# Shaping a minibinder against a nucleoside diphosphate kinase regulator

The target is the nucleoside diphosphate kinase regulator from Gammaproteobacteria.

Target sequence: MPFPRSVLLGQQDLNRIEALLRRSKADDYRQLFDELDAATVMPDHLLPRDVVVMNSRVTFVDLDTGFESAVKLVYPDEAGAAAGNVSILAPVGAALLGLRVGESIEWPLPGGGRRRLEVVSQERQ

Starting minibinder sequence: MSSREKYERALEKVREVFERLKERARAKGYREAVEALDRSQDLVLLFIPPEEFESMSPREKIEEVVRILRELAEDNPEQFAPILEVLDEV

This is the structural model for those sequences.
Amino acid sequence: MPFPRSVLLGQQDLNRIEALLRRSKADDYRQLFDELDAATVMPDHLLPRDVVVMNSRVTFVDLDTGFESAVKLVYPDEAGAAAGNVSILAPVGAALLGLRVGESIEWPLPGGGRRRLEVVSQERQ
Amino acid sequence: MSSREKYERALEKVREVFERLKERARAKGYREAVEALDRSQDLVLLFIPPEEFESMSPREKIEEVVRILRELAEDNPEQFAPILEVLDEV
């Protein structure tokens, strides 16, 4: 049985992401919903500096392929605004939110596969 | 439709677009592009919610796959730049 993953979230990000999920079908984003339920939430000023937050530019590596890329985690309405923007609802966005630099995660896909991603670095805006 | 069904349909559509791109690359003799397409096929759906992809028209789906591939090639030219040889004609 996989561990529940406990990510770190600032209160402002939790509030906005919860509002987004209320407008969405729960079955579509169940993994993200479960992460938010399990998250350790804290005031934004107490969040460690290396935690991935909304609007972070995150460099990650796909551990299965060695592919490395950088994305900026944004809300869906901003996903088309600039190159490299990735919606929090996309698998890579949901998987990386709340991780610290050097942490990795196995993100299950609805089709039965898994992705193993590791945070290499992150820069807040 | 369940999120699993949406993901599976999205993946099938992505595979269709990739087969078209690989056929174009083969017709031009771009073997490195075919190999880069094979390496990137499983990465596309990491970058877009399957529900959003499934709501797109067939033309929009093709455009979205191309957009994602272009960004991959720009971010990682050593691994994916050969794909650019077949994207400008989509």
């Amino acid at each position: 049985m996989p561990f529940p993953r406990s990510v770190l979230l600032g209160q402002q990000d939790l509030n906005r992401i919860e509002a987004l999920l209320r407008r969405s079908k729960a079955d579509d984003y169940r993994q993200l919903f479960d992460e938010l339920d399990a998250a350790t939430v804290m005031p934004d000023h107490l969040l460690p500096r290396d935690v991935v937050v909304m609007n972070s530019r995150v460099t990650f590596v796909d551990l299965d392929t060695g592919f490395e890329s950088a994305v900026k985690l944004v809300y869906p309405d901003e996903a088309g605004a600039a190159a490299g923007n990735v919606s929090i609802l996309a698998p890579v966005g949901a998987a990386l939110l709340g991780l610290r630099v050097g942490e990795s995660i196995e993100w299950p896909l609805p089709g039965g596969g898994r992705r193993r991603l590791e945070v290499v670095s992150q820069e807040r805006q | 439709m369940s999120s699993r069904e949406k993901y599976e349909r999205a993946l099938e559509k992505v595979r269709e677009v990739f087969e078209r791109l690989k056929e174009r690359a083969r017709a031009k003799g771009y073997r490195e592009a075919v190999e880069a397409l094979d390496r990137s096929q499983d990465l596309v759906l990491l970058f877009i919610p399957p529900e959003e992809f499934e709501s797109m028209s067939p033309r929009e789906k093709i455009e979205e796959v191309v957009r994602i591939l272009r960004e991959l090639a720009e971010d990682n030219p050593e691994q994916f730049a050969p794909i650019l040889e077949v994207l400008d004609e989509v």

All structures and effects described here come from computation, and none from experiment.

## Helices 1 and 2 and the binder's loops

What does D42Y do in helix 2 of the binder? It ranks far worse than the starting design, which remains the template, the best design so far and the base for each new step. The binder's Asp42 hydrogen-bonds through its backbone to the target's Arg115. Tyrosine has the same backbone atoms, yet the variant cannot be placed reliably on the target. Added bulk, or the loss of a negative charge near the arginine, may be responsible.

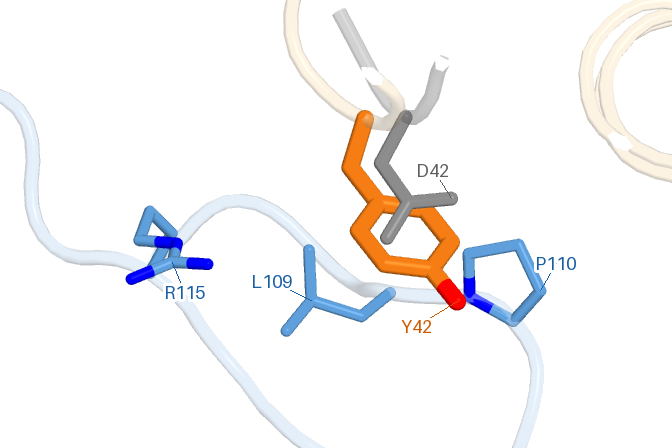
D42Y beside the target's Leu109, Pro110 and Arg115, with the old side chain in gray, the new one in orange and target residues in blue. Each close-up shows one of several predicted models, with close polar atoms joined by dashes; only those that persist from model to model count as bonds in the text.

How does K6E/I48M fare, with one swap in helix 1 and one in the loop after helix 2? Predicted affinity decreases sharply, and no dependable complex emerges. The binder's Lys6 forms a salt bridge with the target's Asp28, although it also lies near the target's positive Lys25. Glutamate could ease that repulsion, but would set acid against acid. The binder's Ile48 only grazes the target's Ala90 and Pro91, and its share of the loss is unknown.

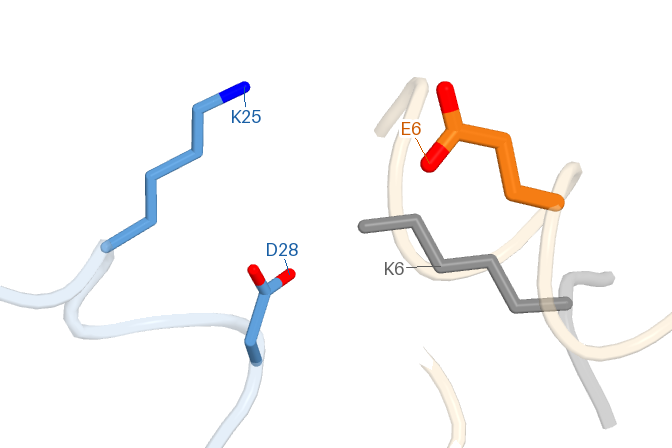
K6E with the target's Lys25 and Asp28.

What happens with Y7R, the next position along helix 1? This swap is predicted to weaken binding greatly. The binder's Tyr7 rests against the target's Pro110 and Gly111, a surface well suited to a flat aromatic ring. A flexible, charged arginine probably covers it poorly, though the variant's position is too uncertain to show new contacts.

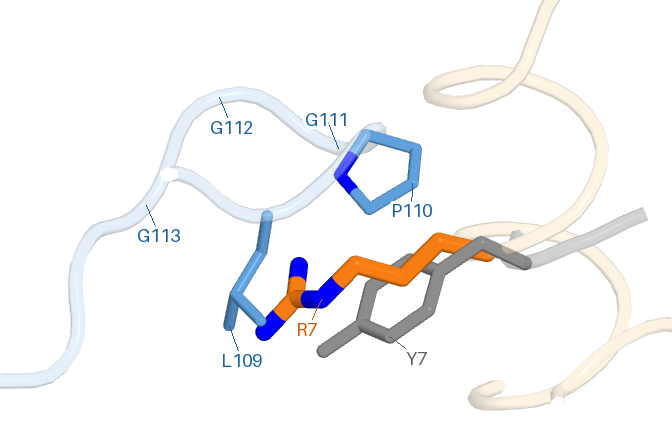
Y7R laid onto the earlier design's pose, along the target's Leu109 to Gly113.

Where does F47Q/I48L rank, at the end of helix 2? Far worse than the template, and without a trustworthy bound arrangement. The binder's Phe47 sits among the target's Phe60, Phe67, Val71 and Val92, all hydrophobic. Putting a polar amide there is the likelier cause, but the branching of the binder's residue 48 changes in the same step.

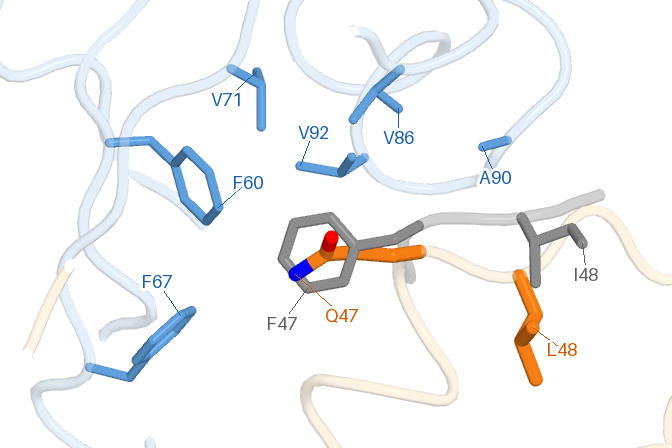
F47Q/I48L laid onto the earlier design's pose, with the target's Phe60, Phe67, Val71, Val86, Ala90 and Val92.

What comes of changing two binder loops with I48S/N76H? The pair ranks worse. In the template, Asn76 lies against the target's Phe67 and hydrogen-bonds to the backbone of its Glu68. Histidine is larger, while serine strips hydrophobic bulk from the binder's position 48. Either could disturb a loop, and the modelled complex is too doubtful to distinguish them.

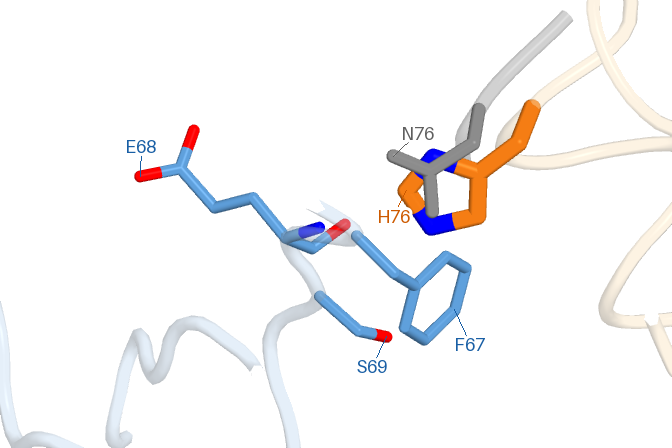
N76H near the target's Phe67, Glu68 and Ser69.

How does the design respond to K6R/S40A, in helices 1 and 2? Predicted affinity increases greatly, and both swaps enter the template. The binder's Arg6 keeps the salt bridge to the target's Asp28 and stays near its Lys25, while the binder's Ser3 gains hydrogen bonding to the target's Asp27. Neither serine nor alanine at the binder's position 40 touches the target consistently here. Alanine may steady helix 2, and arginine may seat helix 1 better, but neither swap is tested alone.

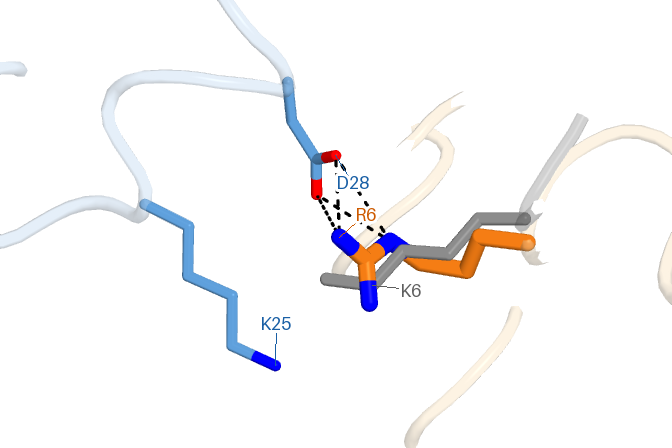
K6R beside the target's Lys25 and Asp28.

What if lysine returns alongside the loop histidine, in R6K/N76H? The ranking is about level, so the template stays. The binder's Lys6 still pairs with the target's Asp28, but its Ser3 loses contact with the target's Asp27. The binder's His76 remains against the target's Phe67 and trades a hydrogen bond to the target's Glu68 backbone for one to neighboring Ser69. Gains and losses may cancel, or Ala40 may supply much of the binder's earlier improvement.

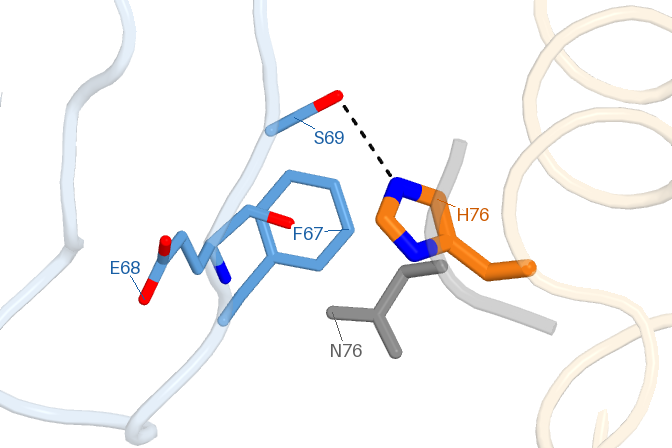
N76H with the target's Phe67, Glu68 and Ser69.

Does S3N, near the start of helix 1, make a difference? It is predicted to weaken binding. The binder's Ser3 hydrogen-bonds to the target's Asp27 through both backbone and side chain. Asparagine still touches the target's Asp27 and Asp28, but bonds to the backbone of the latter instead. The short hydroxyl seems to fit this acidic spot better than a longer amide.

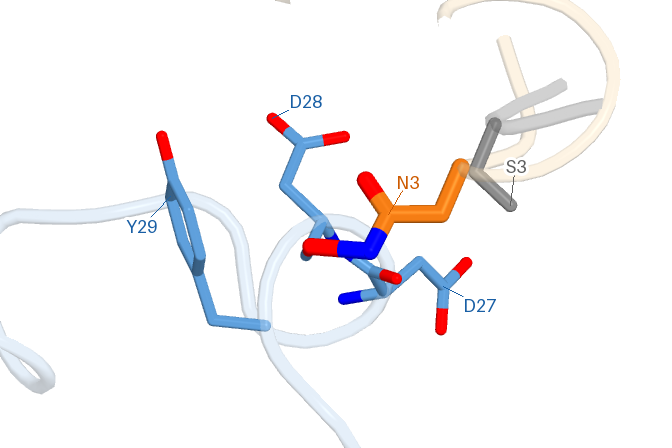
S3N beside the target's Asp27, Asp28 and Tyr29.

## Helix 4 and its neighbors

What is the effect of E71V in helix 4? It ranks better, and Val71 joins the template. Like the glutamate before it, valine lies against the target's Ala83, and the binder's Arg67 now hydrogen-bonds to that alanine's backbone. A compact nonpolar side chain plausibly suits a methyl group better than a carboxylate does, and removing the acid may also free the arginine to reach across.

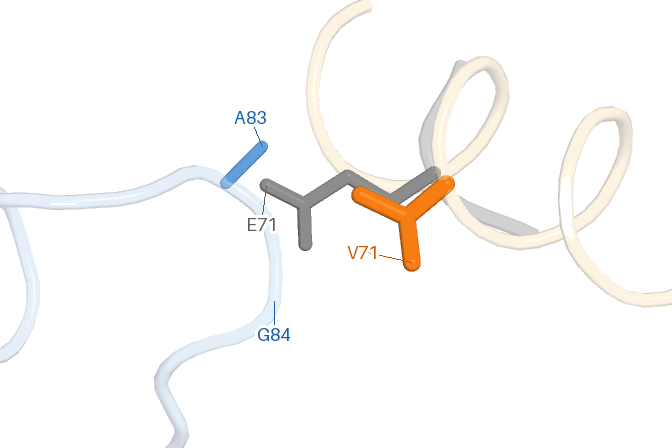
E71V next to the target's Ala83 and Gly84.

How about R4E/D75Q, in helices 1 and 4? Predicted affinity decreases. The binder's Asp75 hydrogen-bonds to the target's Ser69 and to the backbone of its Ala70, whereas the longer glutamine keeps only the backbone bond. That loss may matter. The binder's residue 4 merely brushes the target's Pro110 in either form, but its charge reversal cannot be ruled out.

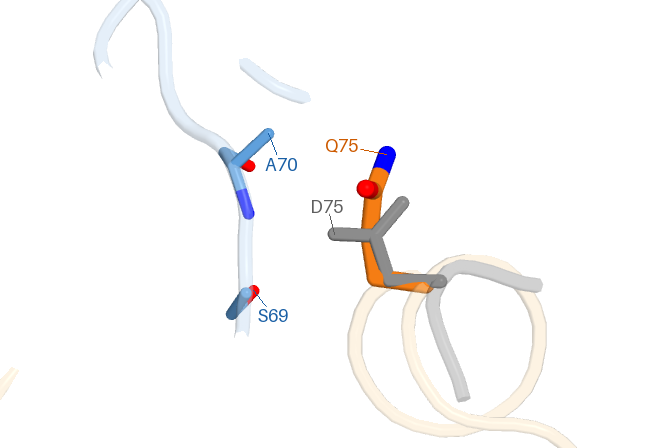
D75Q with the target's Ser69 and Ala70.

What does L45Y bring to helix 2? A large decrease in predicted affinity. Both leucine and tyrosine only skim the target's Pro91, and the differences appear elsewhere. The binder's Phe47 shifts from the target's Phe60 toward its Val86, the binder's Pro49 leaves the target's Ser87, and the binder's Glu51 hydrogen-bonds to the backbone of the target's Lys25 instead of its Tyr29. The larger ring may push the surrounding interface out of register.

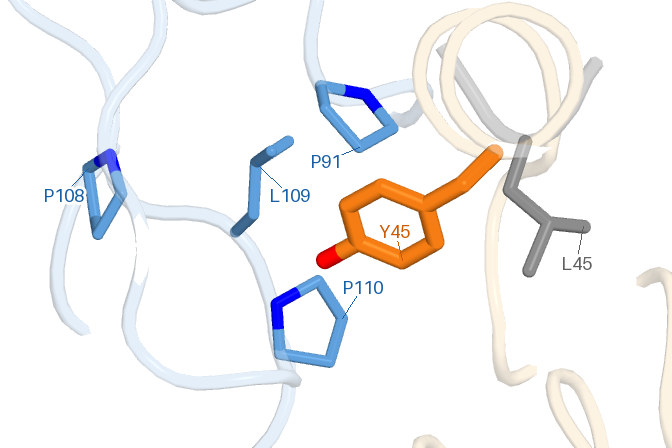
L45Y near the target's Pro91, Pro108, Leu109 and Pro110.

How does N76H/A81R compare, pairing the loop histidine with a swap in helix 5? It ranks far worse. The binder's His76 hydrogen-bonds to both the Glu68 backbone and Ser69 of the target, but the binder's Asp75 loses its bonds to that strand, and its Phe80 leaves the target's Phe67. The binder's residue 81 makes no lasting contact in either form. Histidine may compete with the aspartate, yet it appeared in an earlier level result, so an indirect effect of arginine is also plausible.

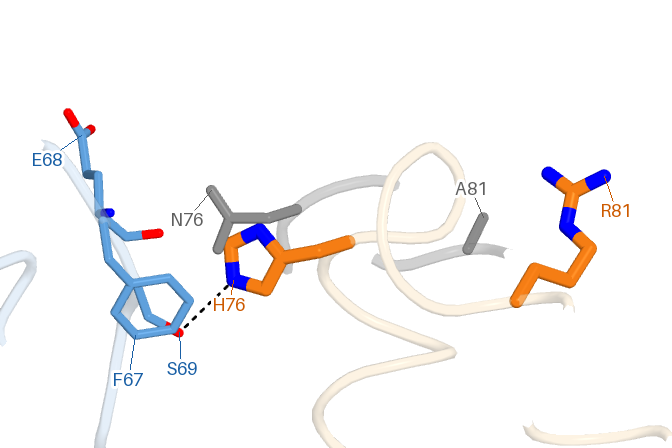
N76H/A81R with the target's Phe67, Glu68 and Ser69.

What happens when D75N turns an acid in helix 4 into its amide? Predicted affinity is essentially unchanged, and the template keeps Asp75. Asparagine preserves the hydrogen bonds to the target's Ser69 and Ala70 backbone. In this template, length and hydrogen-bond geometry appear to count for more than charge.

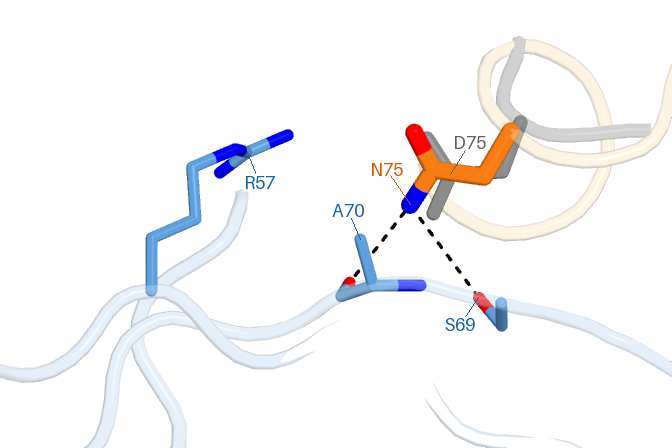
D75N near the target's Arg57, Ser69 and Ala70.

Does Q79I in helix 5 move the ranking? Hardly at all, and the swap is not kept. The binder's Gln79 has only glancing contact with the target's Gly66 and Phe67, and isoleucine has no consistent partner. The binder's Phe47 also loses touch with the target's Val92, at no evident cost. The added hydrophobic surface seems to find nothing to cover.

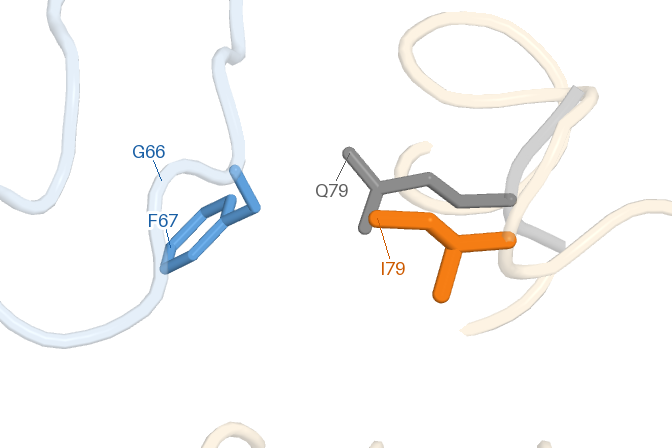
Q79I beside the target's Gly66 and Phe67.

What follows from I48Y/D75T, in the loop after helix 2 and in helix 4? The pair is predicted to weaken binding severely, leaving no reliable placement on the target. Threonine's branched side chain may miss the hydrogen bonds that aspartate makes to the target's Ser69 and Ala70. Tyrosine may be too large where isoleucine just reaches the target's Ala90 and Pro91. Both explanations remain guesses.

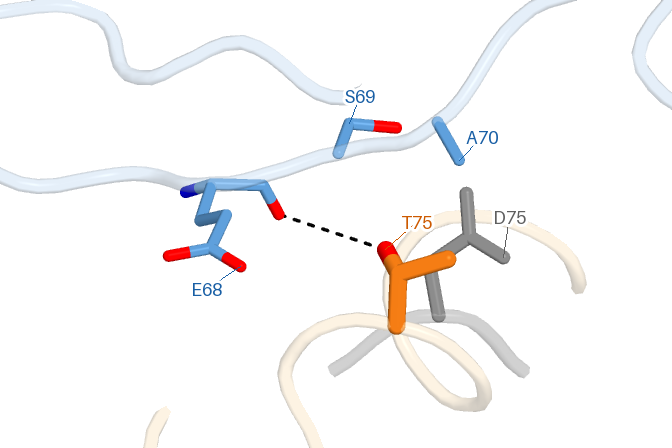
D75T with the target's Glu68, Ser69 and Ala70.

## The hydrophobic center and its rim

How does L46N fare in helix 2? It ranks far worse. The binder's Leu46 makes a backbone-to-backbone hydrogen bond with the target's Val92 and leans on its Arg115. Asparagine keeps these contacts and even adds a hydrogen bond to the arginine. Farther away, the binder's Leu72 and Asp75 lose their packing against the target's Phe67 and hydrogen bond to its Ser69, respectively. Taking an amide out of water may cost more here than the new bond repays.

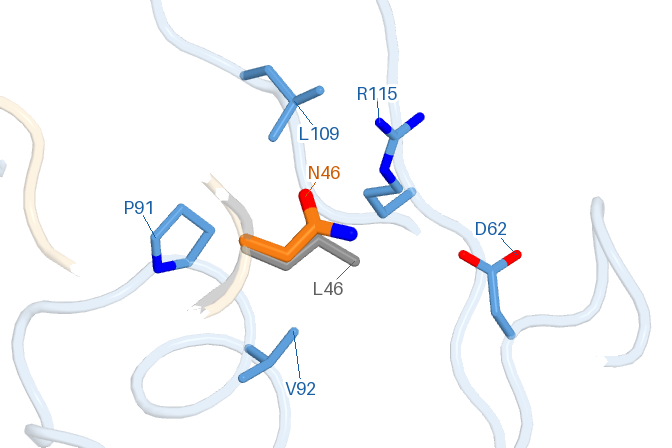
L46N among the target's Asp62, Pro91, Val92, Leu109 and Arg115.

What is the net effect of E51W/F80R, in helices 3 and 5? The variant ranks about the same, and the template stands. The binder's Trp51 gives up glutamate's hydrogen bond to the target's Tyr29 and spreads over the target's Asp28, Tyr29 and Pro110. The binder's Arg80 loses phenylalanine's contact with the target's Phe67, which the binder's Arg39 and Ala40 now touch, while its Phe47 and Pro49 shed some packing. These changes may offset one another.

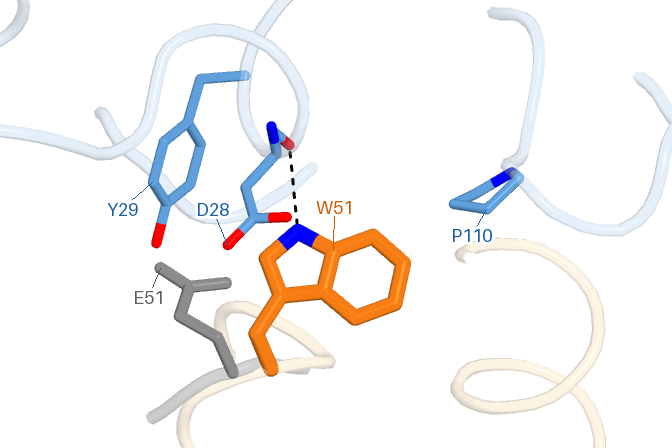
E51W with the target's Asp28, Tyr29 and Pro110.

Where does A36L/L72R land, with swaps in helices 2 and 4? It is predicted to strengthen binding and becomes the template. The binder's Leu72 had rested on the target's Phe67, whereas Arg72 hydrogen-bonds to the backbone of the target's Ala70. The binder's Leu36 reaches that phenylalanine, as alanine did not, and so does its Arg39, which also bonds to the target's Thr65 backbone. The binder's Glu51, Arg67 and Asp75 lose some hydrogen bonding. The swaps may be complementary, one covering the ring while the other engages the strand, but their separate effects are unknown.

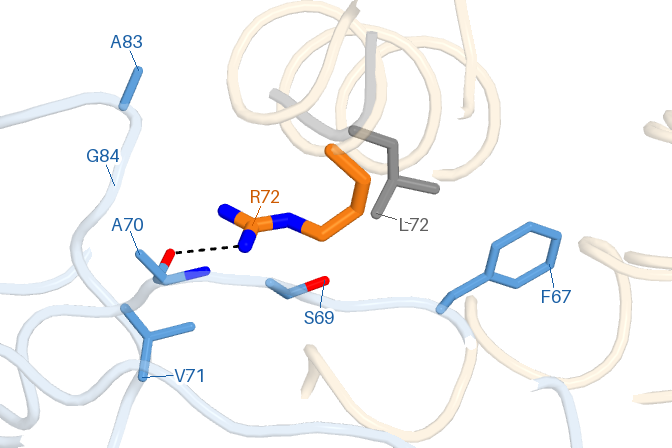
L72R near the target's Phe67, Ser69, Ala70, Val71 and Ala83.

What does L46Y/D75P do in those same helices? Predicted affinity decreases steeply, and neither swap is kept. The binder's Tyr46 retains the backbone bond to the target's Val92 and adds packing against its Val92 and Leu109. The binder's Pro75 touches the target's Glu68 and Ser69, but lacks aspartate's bond to the target's Ala70 backbone and the salt bridge it makes in this template with the target's Arg57. Proline may also distort helix 4, or tyrosine may crowd the interface, where the binder's Ser3 loses contacts with the target's Asp27.

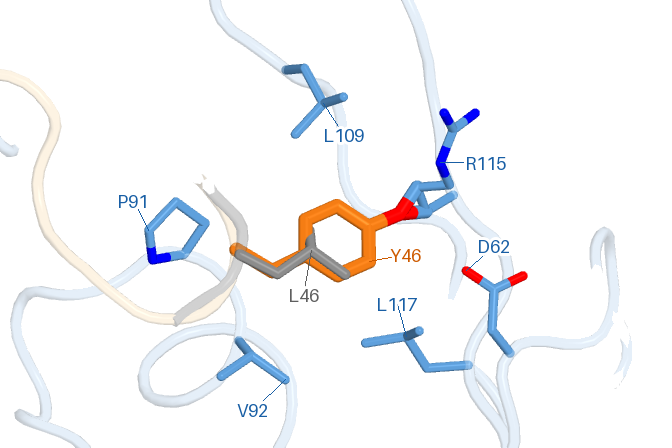
L46Y among the target's Asp62, Pro91, Val92, Leu109, Arg115 and Leu117.

## The whole interface

The best design carries K6R/A36L/S40A/E71V/L72R. It ranks far better than the start, and its interface is predicted with confidence.

Final sequence: MSSRERYERALEKVREVFERLKERARAKGYREAVELLDRAQDLVLLFIPPEEFESMSPREKIEEVVRILRVRAEDNPEQFAPILEVLDEV

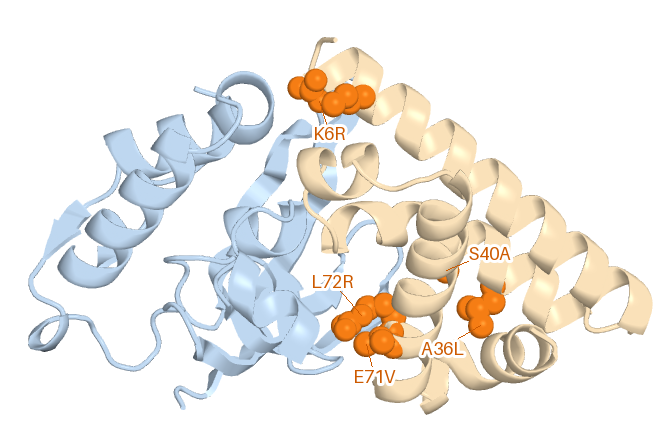
The whole final complex, with the target in pale blue, the binder in pale orange and side chains that differ from the start as orange spheres.

The predictions favor a binder with a hydrophobic center. Its Phe47 sits against the target's Phe60, Val71 and Val92, its Leu46 bonds through the backbone to that Val92, and its Pro49 covers the target's Ser87, Leu89 and Ala90. The target's Phe67 is surrounded by the binder's Leu36, Arg39, Ala40, Leu43, Gln79 and Phe80.

Around this center, the favored binder offers a short hydroxyl at position 3 and a positive side chain at 6 to the target's Asp27 and Asp28, and an aromatic ring at 7 to the target's Pro110 loop. In helix 4, it has a small nonpolar residue at 71 for the target's Ala83, arginine at 72 (together with leucine at 36), and a short hydrogen-bonding side chain at 75 for the strand around the target's Ala70.

The predictions disfavor tyrosine at binder positions 42 and 45, arginine at 7, and asparagine at 3 or 46. Replacing the binder's Phe47 or Ile48, or introducing Tyr46 or Pro75, also looks risky, though these are seen only in paired swaps. Across the series, a new local contact is not enough: the modelled binder also needs the packing and hydrogen bonds around it to hold or be replaced.